# Reading a minibinder interface on a Pasteurellaceae zinc-finger protein

The binder covers a largely helical surface of its target, a putative zinc-finger domain-containing protein from Pasteurellaceae. Aromatic and aliphatic side chains run along this surface among polar and charged ones, and all three helices of the 72-residue minibinder touch it.

Target sequence: MHCRQATRIISDSHERPLTLQEKVGLRLHLVTCPHCRNFKQNCGKLSQLMKEFAKNSKNKKAEVLSFRTNIASSIPLLKK

Starting binder: SEEEEEEIIEKIAEILEKIIEILRKFYSKKETIEISVFILYSLAKKYGISEKMAKKAVKALREAMEEAFNAQ

Structure prediction before any mutation:
């Protein structure tokens, strides 16, 4: 299993359950790949933060505007 | 509170940046954008964030990434 395949499977897990073969193959890959472990960990942190955001934003109009501003301010840190 | 929401959004942006940085190791700029927006939209949908709001967040992320990648 390659890193592209592993990161695709992790990303897809947010929309669908993984097959047994995908679960096993991913688990074996994560034992040997720190980048994909880091990716999975950060996806987990993002999921938790999105959950907290949804709880705190039940009736908030400003959340969309704040979200755009914060993303834009983080752009200079993106690298190739 | 409003301050708490802004703090959560800032943390979301920081984590997205780390995710994007890792994806760029394996994917092109264009592919990285599409995977990043897919993850954001999927999680927004999962936790009941409105479709209108999720689409606006995705648009903001896509535009921010396109701007950053094209400026380099």
């Amino acid at each position: 299993m390659h890193c592209r395949q592993a990161t695709r499977i992790i990303s897809d897990s947010h929309e669908r359950p993984l097959t047994l073969q995908e679960k096993v193959g991913l688990r074996l890959h994560l034992v040997t790949c720190p980048h994909c472990r880091n990716f999975k960990q950060n996806c987990g942190k993002l999921s938790q933060l999105m959950k907290e955001f949804a709880k705190n934003s039940k009736n908030k109009k400003a959340e969309v505007l704040s979200f755009r501003t914060n993303i834009a301010s983080s752009i200079p840190l993106l690298k190739k | 509170s409003e301050e708490e929401e802004e703090e959560i959004i800032e943390k979301i942006a920081e984590i997205l940046e780390k995710i994007i940085e890792i994806l760029r190791k394996f994917y092109s700029k264009k592919e990285t954008i599409e995977i990043s927006v897919f993850i954001l939209y999927s999680l927004a949908k999962k936790y009941g964030i409105s479709e209108k709001m999720a689409k606006k967040a995705v648009k903001a992320l896509r535009e921010a990434m396109e701007e950053a990648f094209n400026a380099q």

All structures and effects on binding here are computational judgments drawn from structure prediction, not measurements. Each design is built from and compared with the reference, the best design so far. Mutations always refer to the binder.

## 1. L23N+L43Y

What happens when leucines in helices 1 and 2 become asparagine and tyrosine?

Predicted affinity is far lower, so the starting design remains the reference. Binder Asn23 still meets target Phe39, but offers a polar amide to its ring. Binder Tyr43 keeps the leucine's neighbors and adds hydrogen bonds to target His14 and the Cys43 backbone. These may not repay the cost of burying polar groups, though either mutation could be responsible.

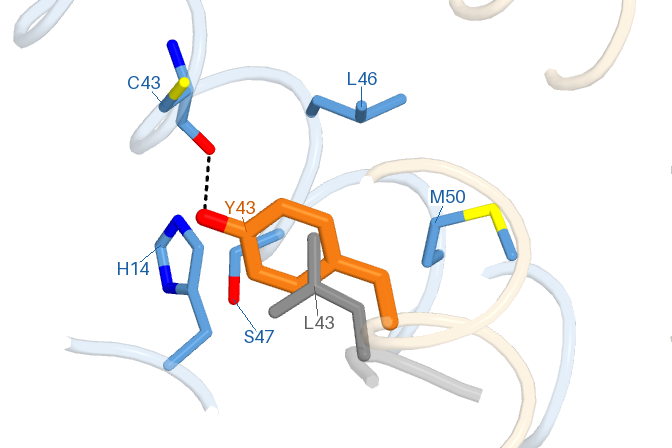
L43Y is shown with the old side chain in gray, the new one in orange, and target His14, Cys43, Leu46, Ser47 and Met50 in blue. Throughout, dashed lines are the polar contacts of just the one model drawn; the text goes by what most predictions agree on, which may be fewer bonds.

## 2. I22T+Y47K

How does a threonine in helix 1 fare alongside a lysine in helix 2?

The pair is predicted to be harmless, without improving on the reference. Binder Thr22 retains target Phe39 but loses Asn38. Binder Lys47, like the tyrosine, hydrogen-bonds to target Ser47 and lies against Met50 and Lys51, so its long chain may substitute for the ring.

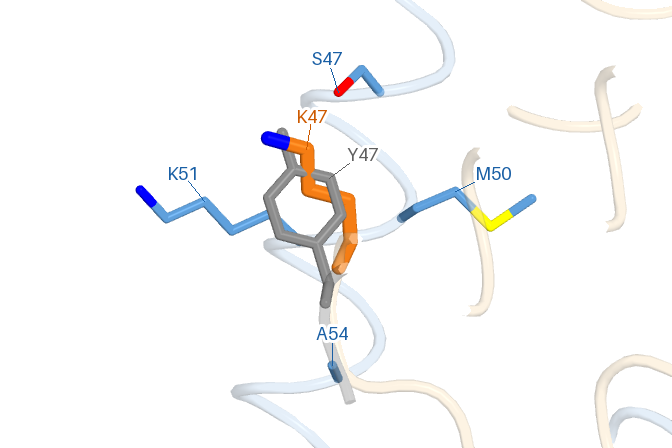
Y47K appears beside target Ser47, Met50, Lys51 and Ala54.

## 3. I15V+Y47K

What if that lysine comes with a shorter side chain midway along helix 1?

Predicted affinity is about the same, and neither mutation is kept. Binder Val15 reaches target Asn42, Lys45 and Leu46 just as isoleucine does, suggesting that a smaller hydrophobic group suffices. Binder Lys47 again preserves the tyrosine's contacts.

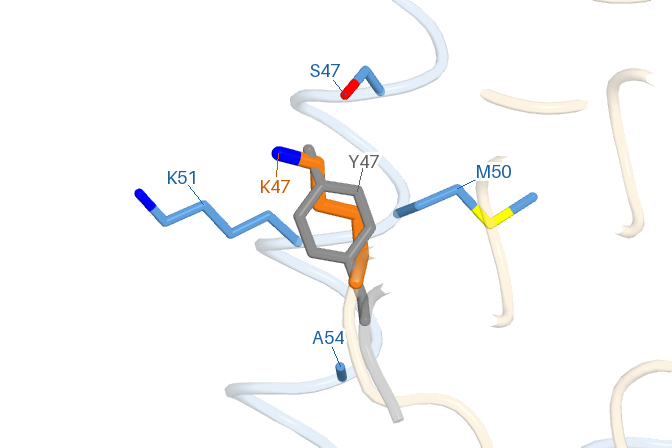
Target Ser47, Met50, Lys51 and Ala54 are drawn around Y47K.

## 4. E17Q+I22T

Does it matter if helix 1 trades a glutamate and an isoleucine for neutral polar residues?

Little change in affinity is expected, and the reference stands. Binder Gln17 rests against target Leu77, which the glutamate only grazes. Binder Thr22 again gives up target Asn38 while holding Phe39, so this position seems to tolerate a smaller residue.

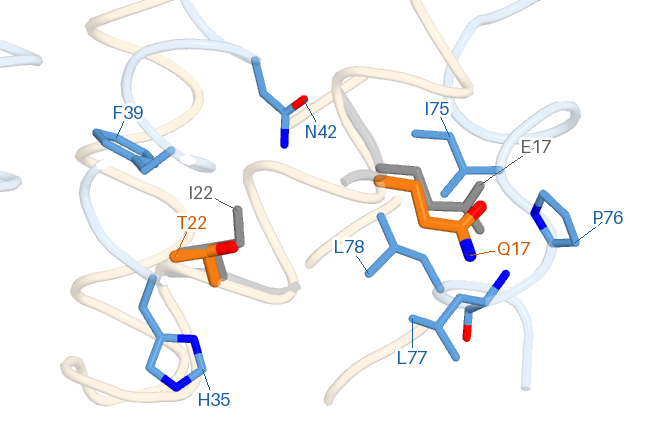
E17Q and I22T are shown with target residues including Phe39, Leu77 and Leu78.

## 5. R24M+A57L

What follows from placing methionine in helix 1 and leucine in helix 3?

This design is expected to be a stronger binder and becomes the reference. Binder position 24 has no lasting target contact before or after. Binder Leu57 meets target Phe67, as alanine does, and plausibly covers the ring more fully, although its effect is not isolated. Elsewhere, binder Glu6 gains hydrogen bonds to target Ser66 and Asn70, while binder Glu5 loses its bond to target Ser57.

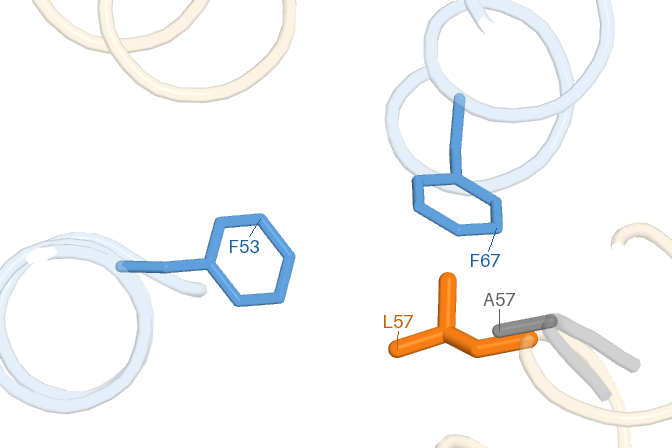
A57L is seen with target Phe53 and Phe67.

## 6. I15E+L57A

How does a glutamate in helix 1 combine with a return to alanine at 57?

Predicted affinity decreases, so both mutations are dropped. Binder Glu15 keeps target Lys45 and Leu46 but loses Asn42 and Leu49, and its charge may sit poorly beside leucine. Binder Ala57 touches target Phe67 and Arg68 with little side chain to offer. The hydrogen bonds from binder Glu6 also disappear.

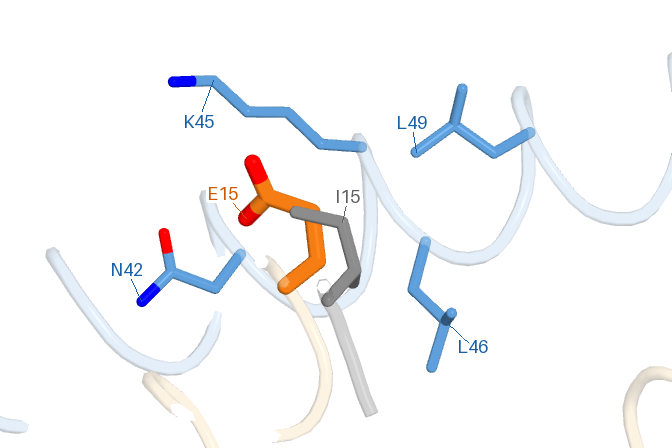
I15E is drawn with target Asn42, Lys45, Leu46 and Leu49.

## 7. F26L+Y27W

What comes of changing the aromatic pair where helix 1 meets the loop?

A much weaker binder is expected, and the reference is retained. There, binder Phe26 contacts target Cys3, Thr7 and His35, while binder Tyr27 hydrogen-bonds to target Thr7 and the Arg4 backbone. The new design cannot be placed reliably on the target, so a mismatch of shape is only a guess.

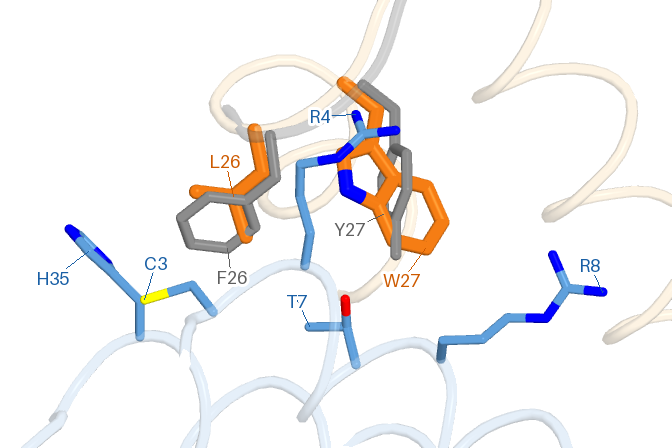
F26L and Y27W are laid onto the earlier design's pose, near target Cys3, Arg4, Thr7, Arg8 and His35.

## 8. I9Y+I49W

How do large rings serve in place of isoleucines in helix 1 and the second loop?

They are predicted to be very harmful and are discarded. Binder Tyr9 keeps target Phe53 and Phe67 but loses Ser66 and Asn70. Binder Trp49 adds contact with target Met50, including a bond to its backbone, yet binder Ile12 loses target Met50 and Phe53. The extra bulk may push neighboring side chains out of register.

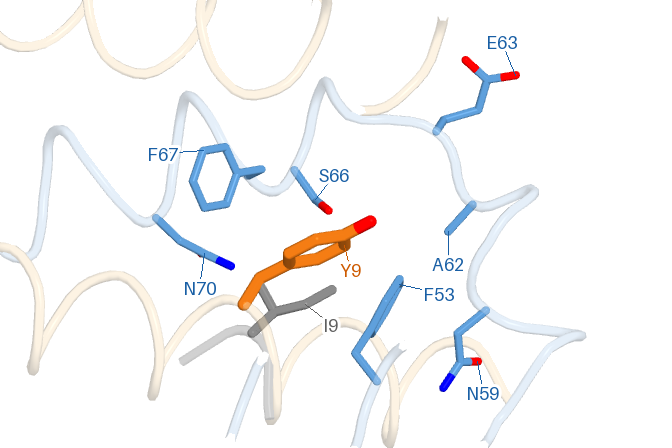
I9Y appears among target residues including Phe53, Ser66, Phe67 and Asn70.

## 9. E10D+L57R

What is the effect of a shorter acid in helix 1 plus arginine in helix 3?

The pair is expected to reduce affinity and is not kept. Binder Asp10 hydrogen-bonds to target Asn70, which glutamate simply touches. Binder Arg57 leaves target Phe67 for Phe53 and a salt bridge with Glu63, close to the positive Lys60. That bridge may be poor compensation for lost hydrophobic contact and added repulsion.

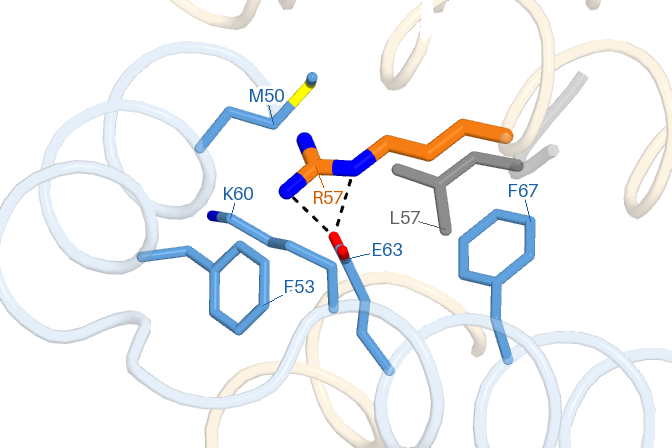
L57R is shown with target Met50, Phe53, Lys60, Glu63 and Phe67.

## 10. K56A+L57A

What if adjacent residues in helix 3 both become alanine?

Predicted affinity is lower, leaving the reference unchanged. Binder Ala56 hardly reaches target Val64, where the lysine rests, and binder Ala57 still touches target Phe67. As in design 6, binder Glu6 loses its hydrogen bonds. Helix 3 seems to need more side-chain volume here.

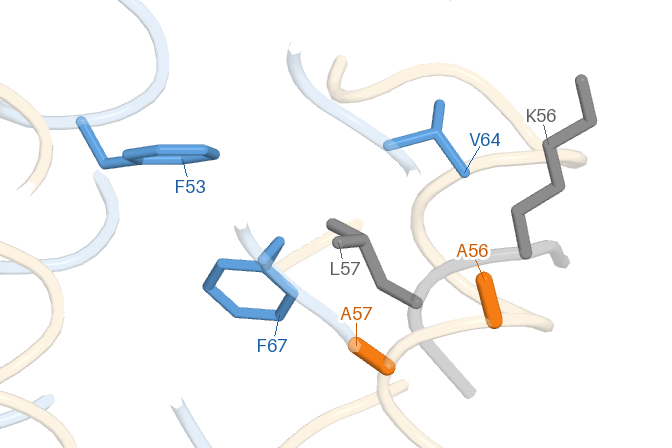
K56A and L57A are drawn beside target Phe53, Val64 and Phe67.

## 11. I8L+E31V

How does the binder respond to leucine early in helix 1 and valine early in helix 2?

Predicted affinity decreases sharply, and the design is set aside. In the reference, binder Ile8 lies against target Glu52 and Phe53, and binder Glu31 forms a salt bridge with target Arg4. Valine cannot make that bridge, but with no trustworthy model of the new complex, the cause stays open.

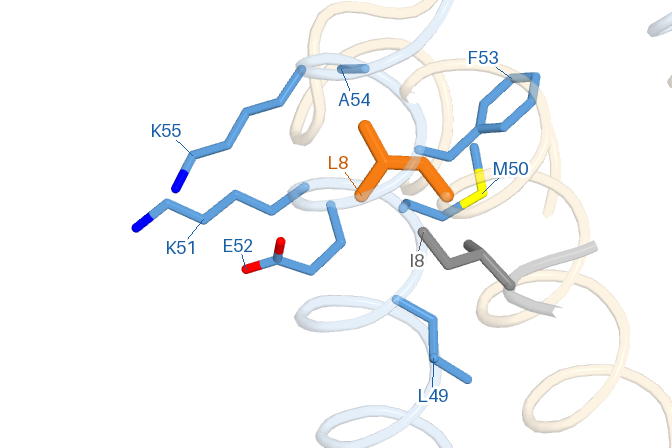
I8L is superimposed on the earlier design's pose, with target residues including Leu49, Glu52 and Phe53.

## 12. E4K+Y47K

What does lysine at 47 do when paired with another near the binder's N-terminus?

Together they are expected to enhance affinity, making this the new reference. Binder Lys4 only brushes target Asn56, where glutamate has no stable contact, and binder Lys47 keeps the tyrosine's partners. Binder Ile8, Ile9 and Ile39 gain target Asn56, Glu63 and Cys43, respectively. Since designs 2 and 3 carry Y47K without benefit, the gain may depend on E4K or on the changed background.

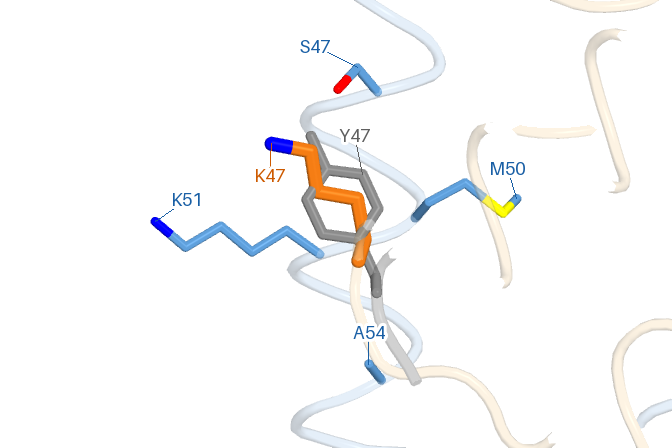
Y47K is viewed against target Ser47, Met50, Lys51 and Ala54.

## 13. L61V+E67D

What results from shortening two side chains in helix 3?

The design is expected to be a weaker binder, so the reference holds. Binder Asp67 preserves the salt bridge to target Arg68, whereas binder Val61 keeps target Phe67 but loses Ile71. Reduced reach is a plausible cause, and both new residues also favor helices less.

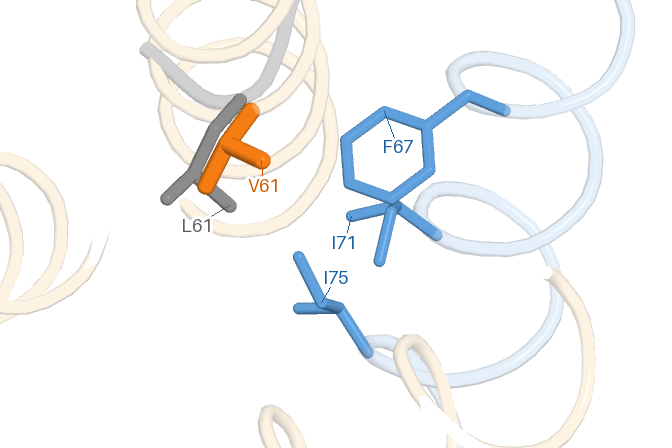
L61V is shown near target Phe67, Ile71 and Ile75.

## 14. K47Y+I49V

How does restoring tyrosine at 47 work with valine in the following loop?

This combination is predicted to be harmful and is dropped. Binder Tyr47 has the same partners as lysine, while binder Val49 retains target Phe53 and Ala54 but loses Met50. The loop may need isoleucine's length, though the reversal could contribute too.

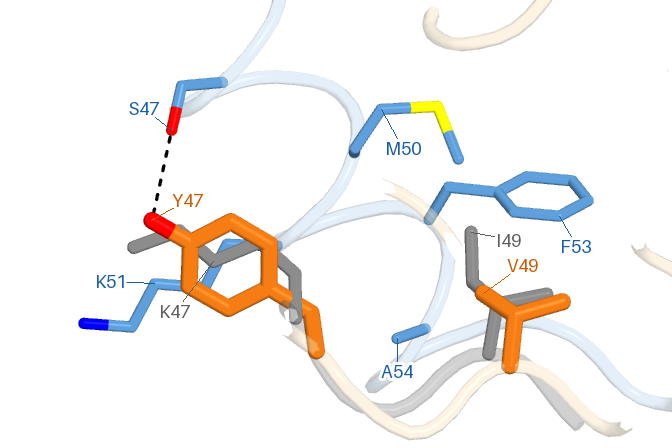
K47Y and I49V appear with target Ser47, Met50, Lys51, Phe53 and Ala54.

## 15. Y27D+F38N

What happens when rings in the first loop and helix 2 give way to small polar groups?

Predicted affinity holds roughly level, and the reference stays. Binder Asp27 replaces the tyrosine's hydrogen bonds with salt bridges to target Arg4 and Arg8. Binder Asn38 hydrogen-bonds to target Glu15, where phenylalanine leans on Ser11 and Glu15. On this polar patch, the new interactions appear to balance the lost ones.

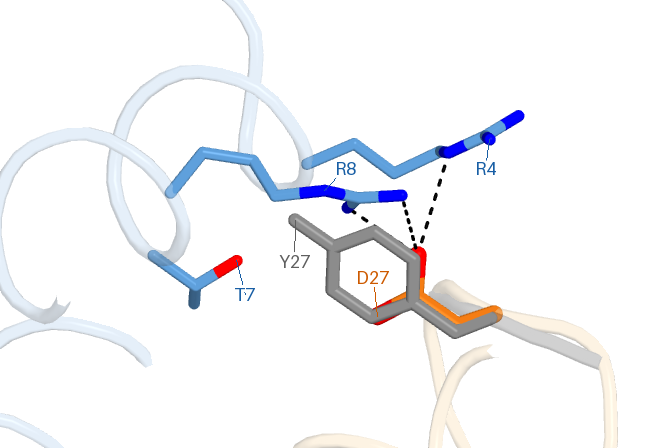
Y27D is drawn with target Arg4, Thr7 and Arg8.

## 16. K11M+A71W

What do methionine in helix 1 and tryptophan near the C-terminus bring?

They are expected to reduce affinity greatly, and neither is kept. In the reference, binder Lys11 contacts target Leu49 and binder Ala71 skims target Lys79. Neither replacement finds a steady partner, the binder shifts on the target, and its Glu6 hydrogen bonds vanish. The contacts do not reveal which mutation drives the shift.

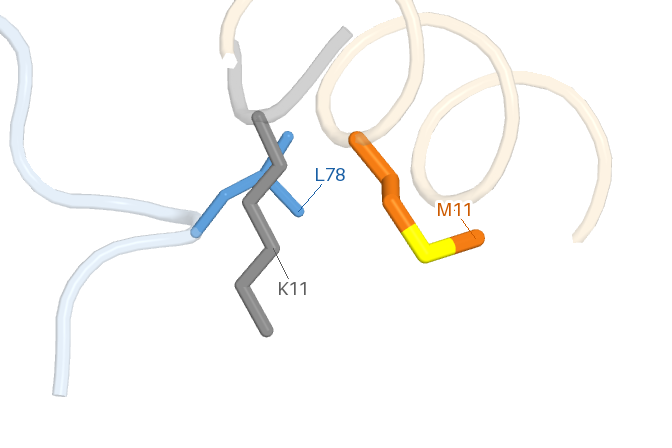
K11M is shown with the old binder laid onto the new pose and target Leu78 drawn.

## 17. E2P+Y27H

How do proline at the start of helix 1 and histidine in the first loop perform?

Predicted affinity increases, and both mutations join the reference. Binder position 2 has no steady target contact either way. Binder His27 hydrogen-bonds to target Arg4 and Thr7, and binder Lys46 gains a bond to the backbone of target His14. The compact polar ring may fit better, or proline may help start the helix.

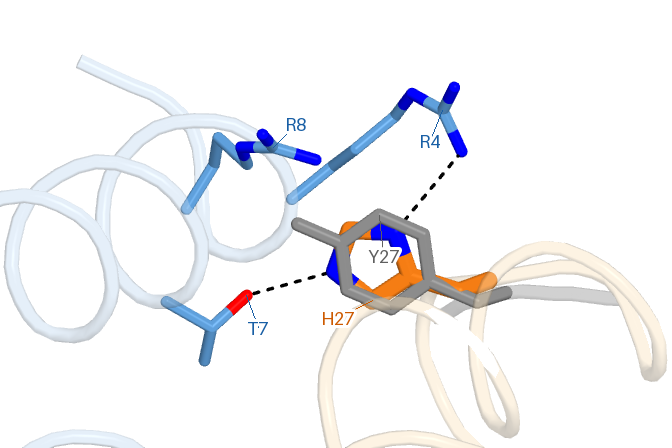
Y27H is seen beside target Arg4, Thr7 and Arg8.

## 18. S28D+L57V

What about aspartate in the first loop together with valine at 57?

Predicted affinity is lower, so neither is carried forward. Binder position 28 still lacks a steady partner, but neighboring His27 loses its hydrogen bond to target Arg4. Binder Val57 remains on target Phe67, perhaps covering it less well than leucine.

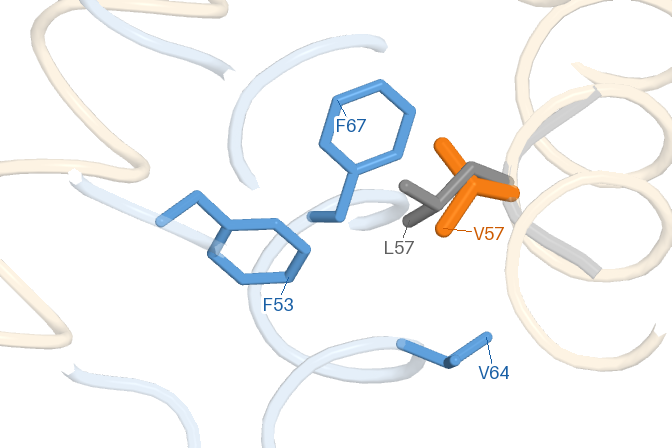
L57V appears with target Phe53, Val64 and Phe67.

## 19. H27N+K47Y

Where do asparagine at 27 and tyrosine at 47 leave the design?

It is expected to be a far weaker binder, and the reference is kept. Binder Asn27 scarcely reaches target Arg4 and Thr7, losing the histidine's hydrogen bonds, and binder Phe26 loses its backbone bond with target Arg4. Binder Tyr47 keeps the lysine's contacts, which points toward the loop, although K47Y also features in design 14.

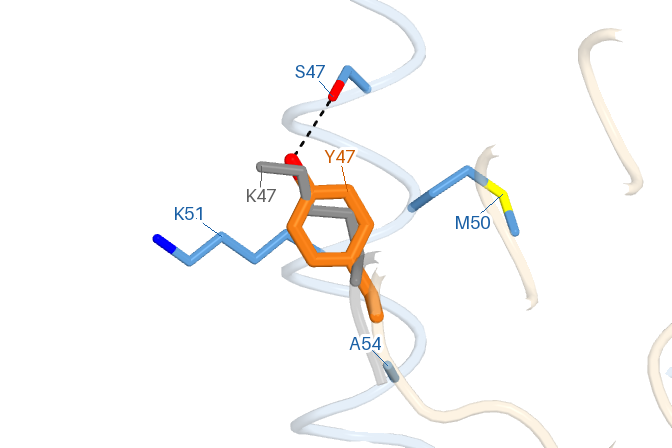
K47Y is drawn next to target Ser47, Met50, Lys51 and Ala54.

## What the target wants from a binder

Design 17 is the best overall. It carries E2P+E4K+R24M+Y27H+Y47K+A57L, and its predicted affinity is far higher than that of the start, with a confidently modelled interface.

Final binder: SPEKEEEIIEKIAEILEKIIEILMKFHSKKETIEISVFILYSLAKKKGISEKMAKKLVKALREAMEEAFNAQ

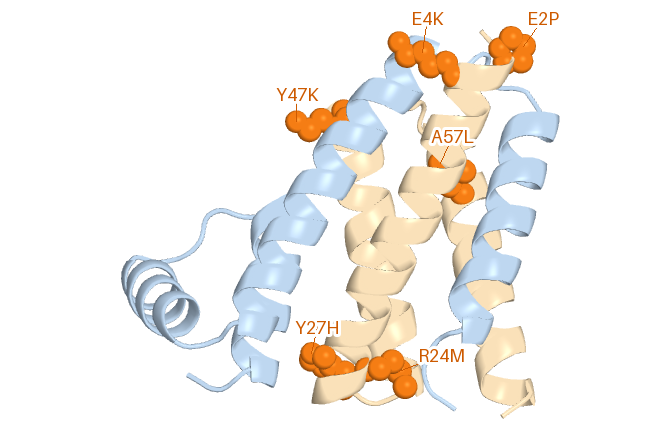
The final complex shows the target in pale blue, the binder in pale orange and the side chains that differ from the start as orange spheres.

The predictions favor an aliphatic binder face over target Phe39, Leu46, Met50, Phe53, Phe67 and Ile71. Binder Ile9, Ile12, Ile15, Leu16, Ile19, Leu23, Leu43, Ile49, Leu57 and Leu61 supply much of it. Designs with leucine at 57 outdo those with alanine, valine or arginine, while valine at 15 and threonine at 22 appear tolerated.

Around target Arg4, Thr7 and Arg8, they favor polar partners that can make a bond. At binder position 27, histidine appears in the best design, with tyrosine and aspartate as workable alternatives, and binder Glu31 supplies a salt bridge nearby. Elsewhere, binder Glu6 and Lys47 provide hydrogen bonds beside the hydrophobic face.

Because mutations come in pairs, advice on single positions is an inference. With that limit, the predictions argue against bulky rings at binder positions 9 and 49, polar groups at 15, 23 and 43, shorter side chains at 49, 57 and 61, and tryptophan or asparagine at 27. They favor preserving the hydrophobic fit over adding a hydrogen bond or salt bridge at its expense.